# Mutating a minibinder against a phosphotransferase IIB protein

The target is phosphotransferase system lactose/cellobiose-specific IIB from Erysipelotrichaceae bacterium.

Target sequence: MNILLICAAGMTTSILVNNMRKFADPSDKISAYPLVFLSEHIQDCDVILVGPQTSHMFKVIEDEAKALGKGVAMMDPTALAKVDGAVMYQQAKDLYESLPKL

Starting binder sequence: MKFAEDFKGLSKEEMIEVWQELKEIVEYMIREKEKKGVDVSSIKKKAEKFFDDAISAFKKHGDDEDFERYAKEYEKLLDELA

A model of the two together, with the target as the first chain:
């Protein structure tokens, strides 16, 4: 599955992504971008996790993602605050598995 | 201290950036509790003091011993907030 994080790009996000990759399948892709790059990446992803700093735009992101059949949720803020790659990856996987099969 | 291990070896400037980013995340968590009607006045003051102290300490020096001390206090703050 292809995971897209829409959040403030920074040191914490970079460490979180590295920690998530420790639990990922080799075929998984995990990318993080600020909101301004959503349109470039939204079609290539399966699920979107939205960071707290972008939460004011969540509804807009959700509407666009659902129109394209993409999973979307707010990041678990506790997992983000702990840079917990296991919990964050599992959140993405649960979201992906909740999608209608096509 | 698994949290402290993830940030080991960062420069002091990089750690200041991390503390600023974590402050924003904790502020988000506090706002979400406040929206649910939780009285956040105590935890809000504790969080503000913690991040001010951590950022100030790392601007002065910020070695591995300072980071481990502040990482322990950060974990306590998150436990109270969760």
């Amino acid at each position: 599955m292809n995971i897209l994080l829409i959040c403030a790009a920074g040191m914490t996000t970079s460490i979180l992504v590295n920690n998530m990759r420790k639990f990922a399948d080799p075929s998984d892709k995990i990318s993080a971008y600020p909101l301004v790059f959503l349109s470039e990446h939204i079609q290539d992803c399966d699920v979107i996790l939205v960071g707290p700093q972008t939460s004011h735009m969540f509804k807009v992101i959700e509407d666009e993602a659902k129109a394209l059949g993409k999973g979307v949720a707010m990041m678990d803020p506790t997992a983000l605050a702990k840079v917990d790659g296991a919990v964050m990856y599992q959140q993405a996987k649960d979201l992906y598995e909740s999608l209608p099969k096509l | 201290m698994k949290f402290a291990e993830d940030f080991k070896g960062l420069s002091k400037e990089e750690m200041i950036e991390v503390w600023q980013e974590l402050k924003e995340i904790v502020e988000y968590m506090i706002r979400e509790k406040e929206k649910k009607g939780v009285d956040v006045s105590s935890i809000k003051k504790k969080a503000e003091k913690f991040f001010d102290d951590a950022i100030s300490a790392f601007k002065k020096h910020g070695d591995d011993e300072d980071f481990e001390r502040y990482a322990k206090e950060y974990e306590k703050l998150l436990d109270e907030l969760a």

All structures and outcomes here come from computed predictions, not measurements.

## 1. K2->R + E5->K + K72->P + L78->V

The starting binder is the first template. Its L78, on helix 4, rests against target A81 and K82, while K2, E5 and K72 make no lasting target contact.

This mutant is expected to enhance affinity and becomes the template. V78 keeps both neighbours, and binder D79 gains a salt bridge to target K82, though binder L22 eases away from target A81. The shorter valine may let the charges approach, but the other three mutations could contribute indirectly.

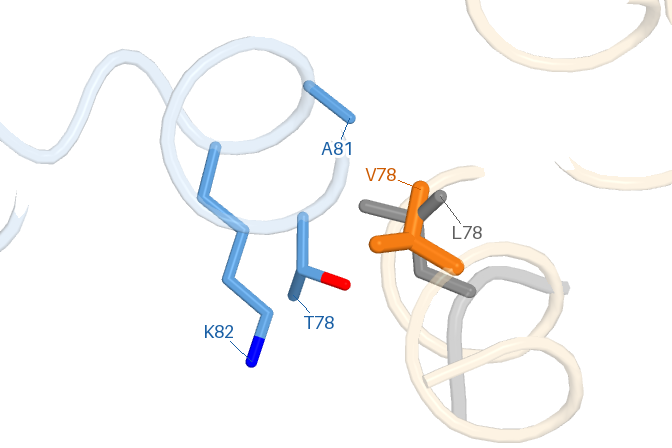
L78->V beside target T78, A81 and K82, with the old side chain gray, the new one orange and target residues blue. The close-ups each come from a single predicted structure, whose polar contacts are dashed; the text counts only contacts that most of the models share.

## 2. D6->V + I25->Y + Y28->L + M29->H

Binder D6, on helix 1, hydrogen-bonds to target N19 and touches V83. Along helix 2, I25 meets target L80 and A81, Y28 covers target P52, M74 and P77, and M29 meets target P77 and T78.

Predicted affinity is about unchanged, so the template stays. V6 loses the hydrogen bond, L28 reaches only target P52 and Q53, and H29 keeps only P77. Y25, however, hydrogen-bonds to target T12, which binder V18 and L22 now also touch. Gains and losses plausibly cancel.

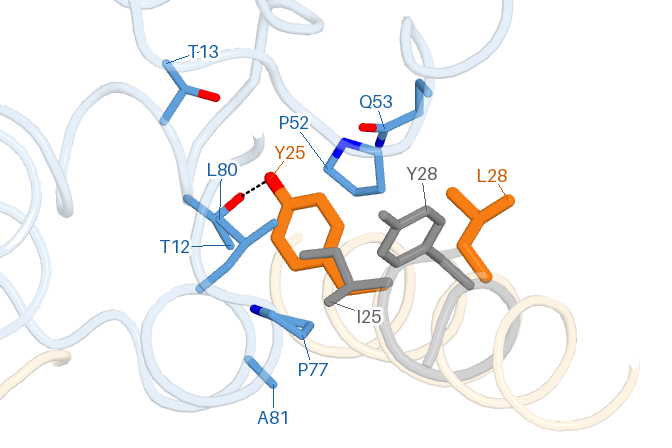
I25->Y + Y28->L near target T12, P52, Q53 and L80.

## 3. E14->L + M29->N

On binder helix 2, E14 lies against target M11, and M29 against target P77 and T78.

The pair is expected to reduce affinity. L14 still touches M11, and N29 hydrogen-bonds to the P77 backbone but loses T78. Binder D6 and E17 also lose their packing against target V83 and M11, respectively. One polar bond may not repay that lost packing.

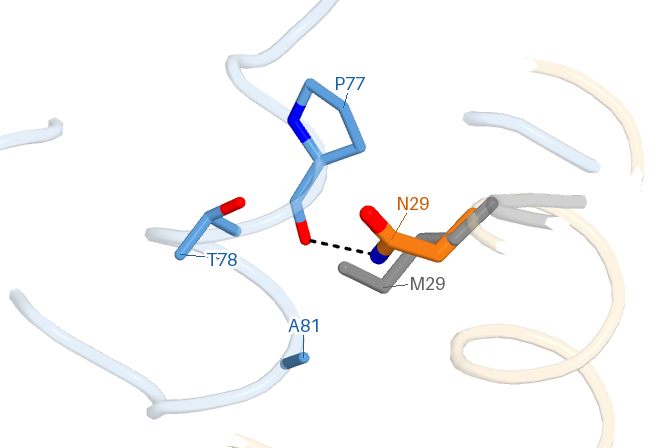
M29->N with target P77, T78 and A81.

## 4. E14->Y + L22->N

Binder E14 contacts target M11, while L22, also on helix 2, only grazes target T12 and A81.

No real change in affinity is expected, and neither mutation is kept. Y14 stays on M11, N22 hydrogen-bonds to T12, and binder E21 adds a bond to target T13, but binder E17 leaves M11. The new bonds may only offset the cost of taking polar groups out of water.

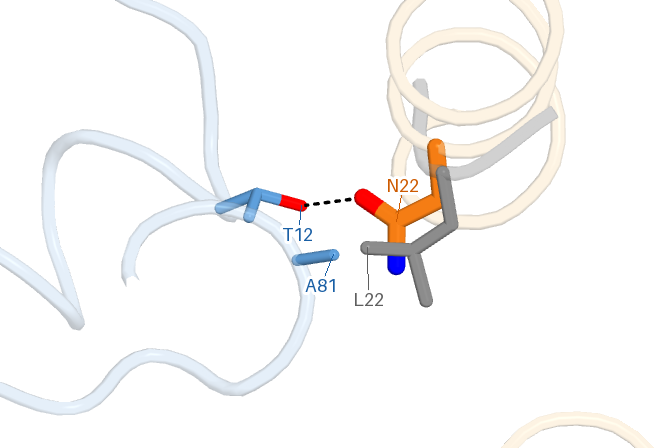
L22->N next to target T12 and A81.

## 5. D6->N + F7->H + E21->I + Y28->Q

Binder D6 bonds to target N19, F7 sits against target I15 and V83, and Y28 spans target P52, M74 and P77. Binder E21, on helix 2, hydrogen-bonds to the backbone of target M11 and T12 and to the T12 side chain.

This combination is expected to reduce affinity greatly. No reliable bound arrangement emerges, so new contacts cannot be described. Isoleucine cannot reproduce glutamate's hydrogen bonds, a likely problem, although making two aromatic positions more polar could matter too.

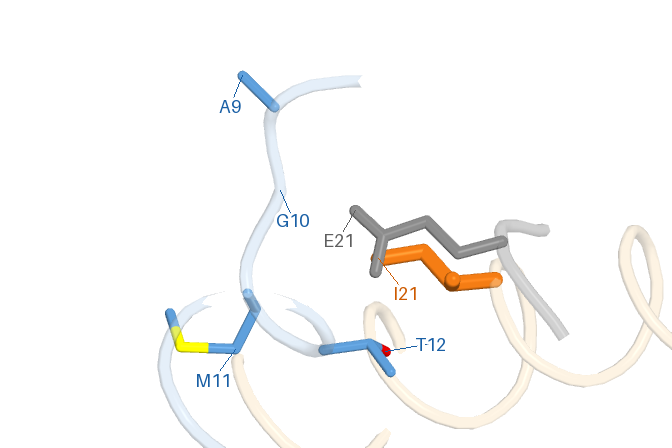
E21->I by target A9, G10, M11 and T12.

## 6. E14->L + Y28->V + M29->Y + Y74->V

Binder E14 touches target M11, and Y28 and M29 share target P77. From helix 4, binder Y74 hydrogen-bonds to the backbone of target A81.

A large reduction in affinity is predicted, and the binder cannot be placed with confidence. Valine lacks both tyrosine's reach and its hydroxyl, so two attachment points may fail together.

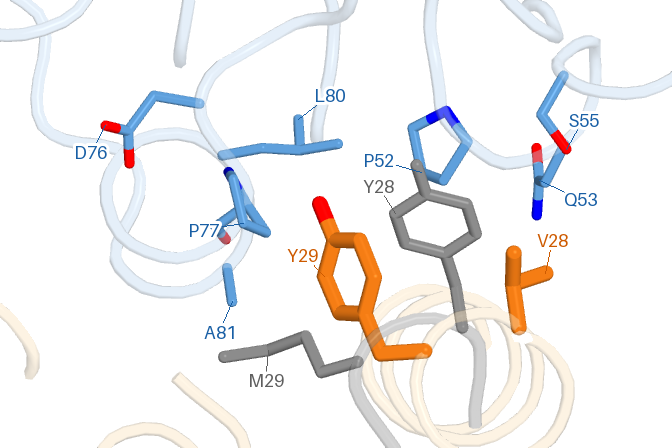
M29->Y + Y28->V around target P52, Q53, P77 and L80.

## 7. D6->F + I25->Q

Binder D6 contacts target N19 and V83, and I25 leans on target L80 and A81.

Affinity is expected to hold roughly steady, leaving the template in place. F6 trades the hydrogen bond for packing against target I15, N19 and V83. Q25 keeps its neighbours and bonds to the target P77 backbone, but binder Y28 loses P77 and M29 loses target T78. Both mutated positions seem to accept varied chemistry.

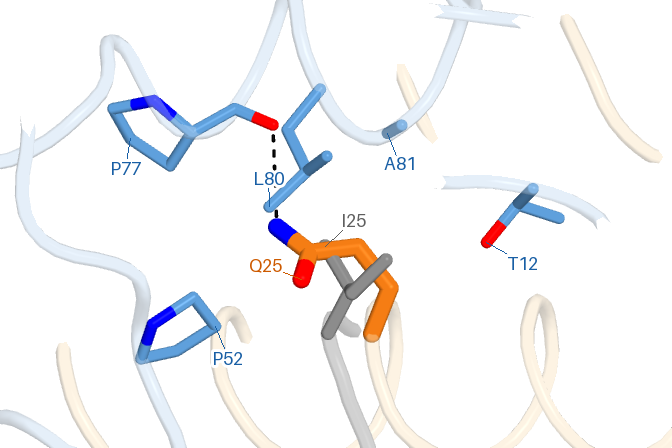
I25->Q among target P77, L80 and A81.

## 8. E24->Q + Y28->D

On helix 2, binder E24 touches and hydrogen-bonds to target Q53. One turn along, Y28 lies across target P52, M74 and P77.

These mutations are expected to reduce affinity. Q24 hardly reaches Q53, D28 retains only P52, and binder M29 loses target T78. A short, charged aspartate probably suits this nonpolar patch poorly, though its effect is not isolated.

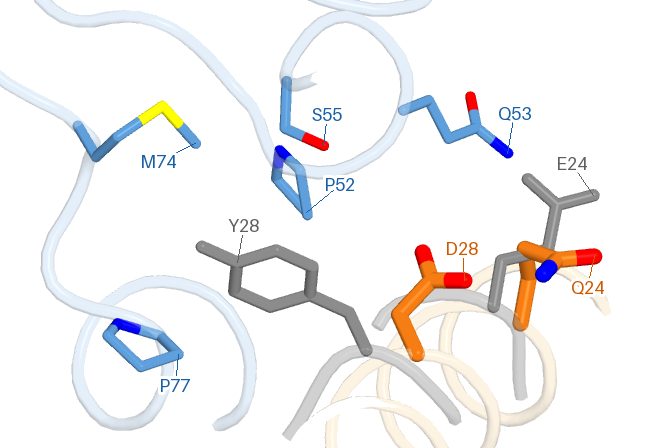
Y28->D + E24->Q facing target P52, Q53, M74 and P77.

## 9. E14->Q + M29->I + Y74->E + V78->P

Binder E14 meets target M11, and M29 meets target P77 and T78. On helix 4, Y74 bonds to target A81, while V78 touches target A81 and K82.

Predicted affinity falls sharply. Q14 only brushes M11, and I29 keeps just P77. E74 and P78 make no stable target contact, and binder D79 loses its salt bridge. Proline may distort helix 4, compounding the loss of tyrosine's bond.

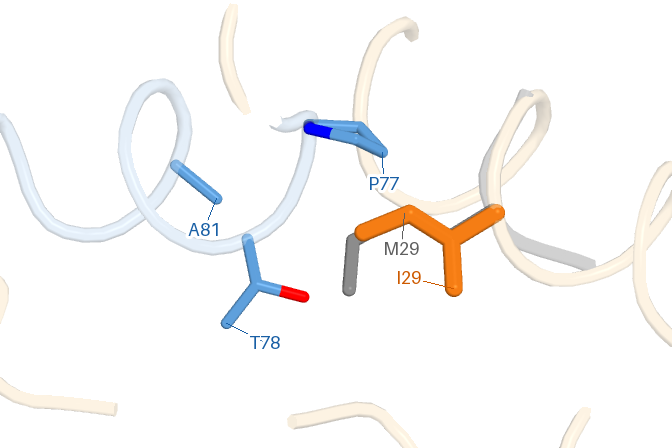
M29->I beside target P77, T78 and A81.

## 10. D6->Q + E13->D + E24->S + A82->S

Binder D6 bonds to target N19, and E24 to target Q53. E13 has no regular target contact, and the binder's last residue, A82, just skims target T78.

The mutant is expected to enhance affinity, and all four mutations enter the template. Q6 keeps the N19 bond and adds one to the target K82 backbone, S24 still bonds to Q53, and S82 touches and hydrogen-bonds to T78. Glutamine's extra reach and serine's hydroxyl are plausible contributors, but their shares are unknown.

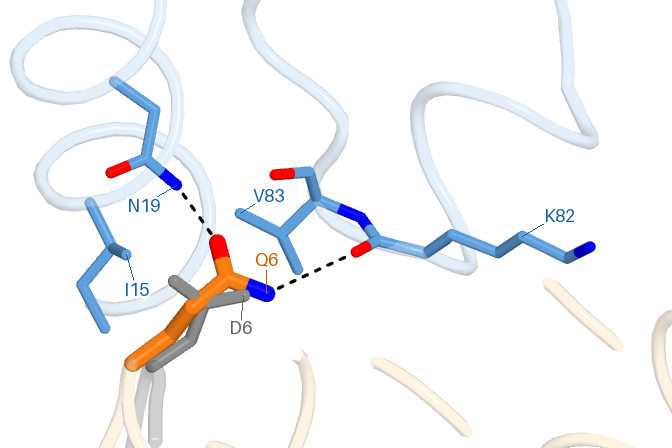
D6->Q with target I15, N19, K82 and V83.

## 11. E21->P + S82->G

Binder E21 holds target M11 and T12 through hydrogen bonds, and S82 bonds to target T78.

Together the mutations are expected to reduce affinity severely. Both new residues make only glancing contacts, and binder E17 loses M11. A carboxylate suits the exposed backbone NH groups at the start of a helix, where target M11 and T12 sit. Proline cannot replace it and may also bend binder helix 2.

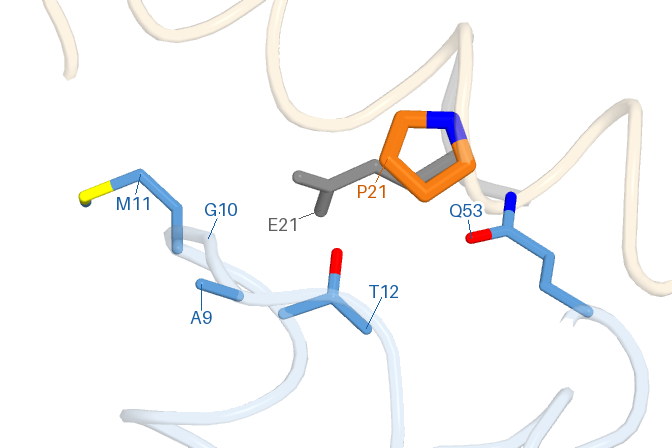
E21->P near target G10, M11, T12 and Q53.

## 12. E17->W + S82->Y

Binder E17, on helix 2, flanks target M11, while S82 offers its hydroxyl to target T78.

Here the prediction is much weaker binding. W17 touches target G10 and M11, and Y82 touches T78 without the hydrogen bond. The contacts do not fully explain so large a drop, though bulky rings may fit these sites badly.

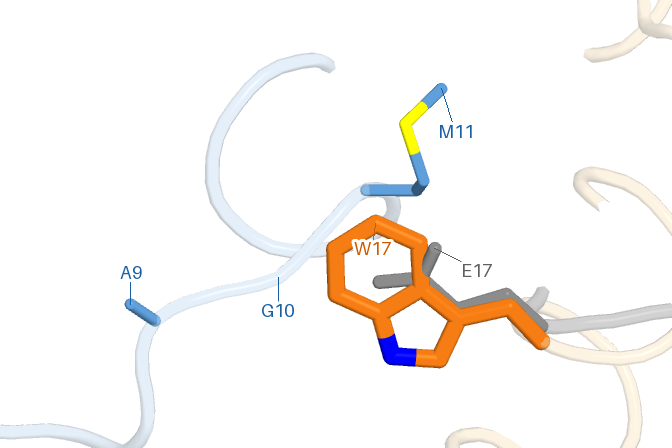
E17->W alongside target A9, G10 and M11.

## 13. Y28->L + Y74->L

Binder Y28 covers target P52, M74 and P77, and binder Y74 both touches and bonds to target A81.

Replacing both is expected to reduce affinity substantially. L28 contacts target P52 and Q53, L74 loses steady contact, and binder S24 loses its Q53 bond. Mutant 2 carries L28 without a net penalty, which points toward Y74 as the costlier loss, although Y25 may compensate there.

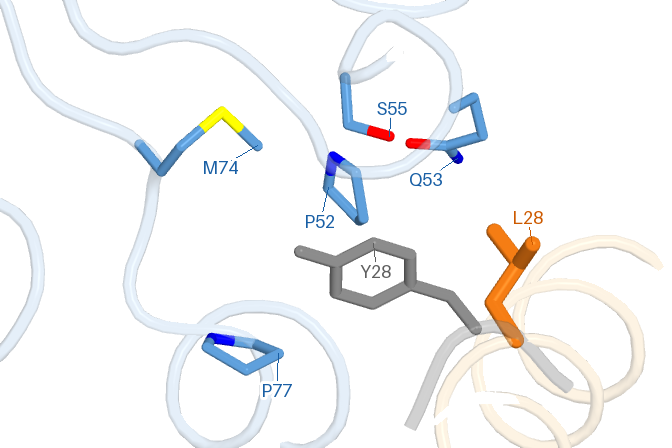
Y28->L opposite target P52, Q53, M74 and P77.

## 14. M1->S + S24->D

Binder M1 has no persistent target contact, and S24 hydrogen-bonds to target Q53.

This pair is expected to enhance affinity and is carried into the template. S1 remains off the interface, and D24 scarcely touches Q53. The contacts do not explain the gain, but they suggest the Q53 bond is dispensable.

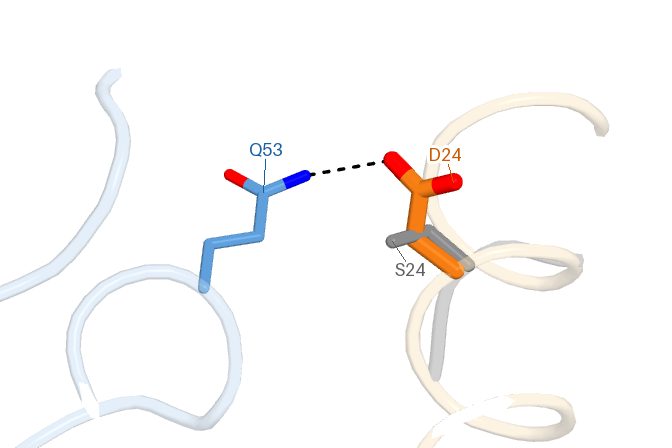
S24->D and target Q53.

## 15. F3->S + Q6->R + E17->K + S82->L

On binder helix 1, F3 rests on target K82, and Q6 bonds to target N19 and K82. Binder E17 touches target M11, and S82 bonds to target T78.

A steep loss of affinity is expected. R6 keeps the K82 bond and gains a salt bridge to target D84, and K17 still touches M11. However, S3 disengages, and the N19 and T78 hydrogen bonds disappear. Those losses may outweigh the new charge pair.

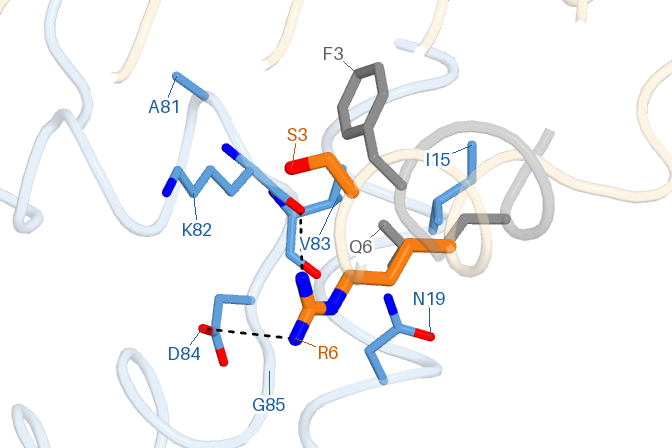
Q6->R + F3->S near target N19, K82, V83 and D84.

## 16. F3->N + E14->I + D24->T + Y28->S

Binder F3 touches target K82, E14 touches target M11, and D24 grazes target Q53. In this template, Y28 covers target P52 and P77.

The set is expected to reduce affinity and is not kept. N3 adds a hydrogen bond to target D84, I14 stays on M11, and T24 settles against Q53. Yet S28 loses P77 and binder L10 loses M11, so reduced nonpolar coverage is a possible cause.

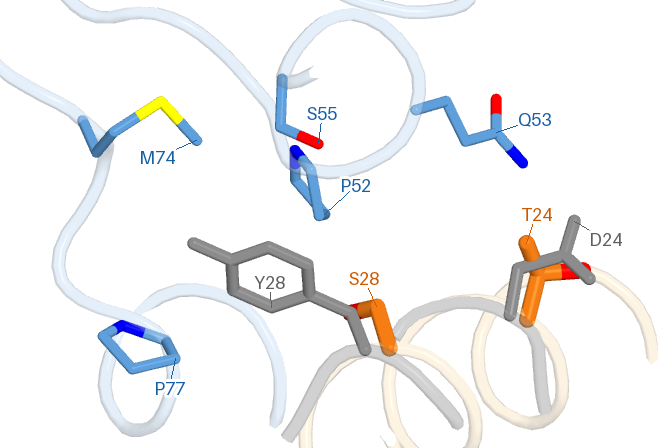
Y28->S + D24->T with target P52, Q53 and P77.

## The final design and what the predictions favor

Mutant 14 is the best overall, with predicted affinity far above the starting binder's. It accumulates M1->S + K2->R + E5->K + D6->Q + E13->D + E24->D + K72->P + L78->V + A82->S.

Final sequence: SRFAKQFKGLSKDEMIEVWQELKDIVEYMIREKEKKGVDVSSIKKKAEKFFDDAISAFKKHGDDEDFERYAPEYEKLVDELS

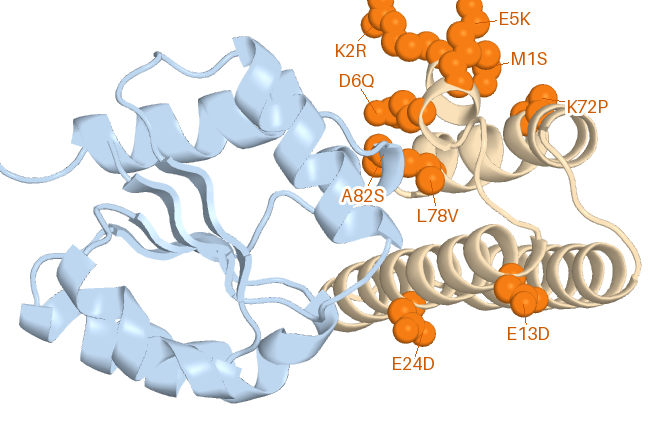
The final complex, with the target pale blue, the binder pale orange and side chains that differ from the start as orange spheres.

Every mutant changes several residues, so single-position preferences are inferences. On binder helix 2, the predictions favor glutamate at 21 to hydrogen-bond with target M11 and T12, and a broad side chain such as tyrosine at 28 over target P52 and P77. Binder L10, E14, E17 and V18 surround target M11, while F7, I25 and M29 supply further nonpolar packing.

Around target T78 to K82, they favor binder Y74 for its backbone hydrogen bond, compact V78 beside the salt-bridging D79, F3 for packing, and hydrogen bonds from Q6 and a small S82. Binder positions 6, 24 and 25 appear to allow some variety.

The predictions disfavor designs that remove E21 or Y74, put small residues at 28, introduce proline at 21 or 78, or place bulky rings at 17 and 82. An added hydrogen bond or salt bridge generally brings no predicted gain when established contacts are lost along with it.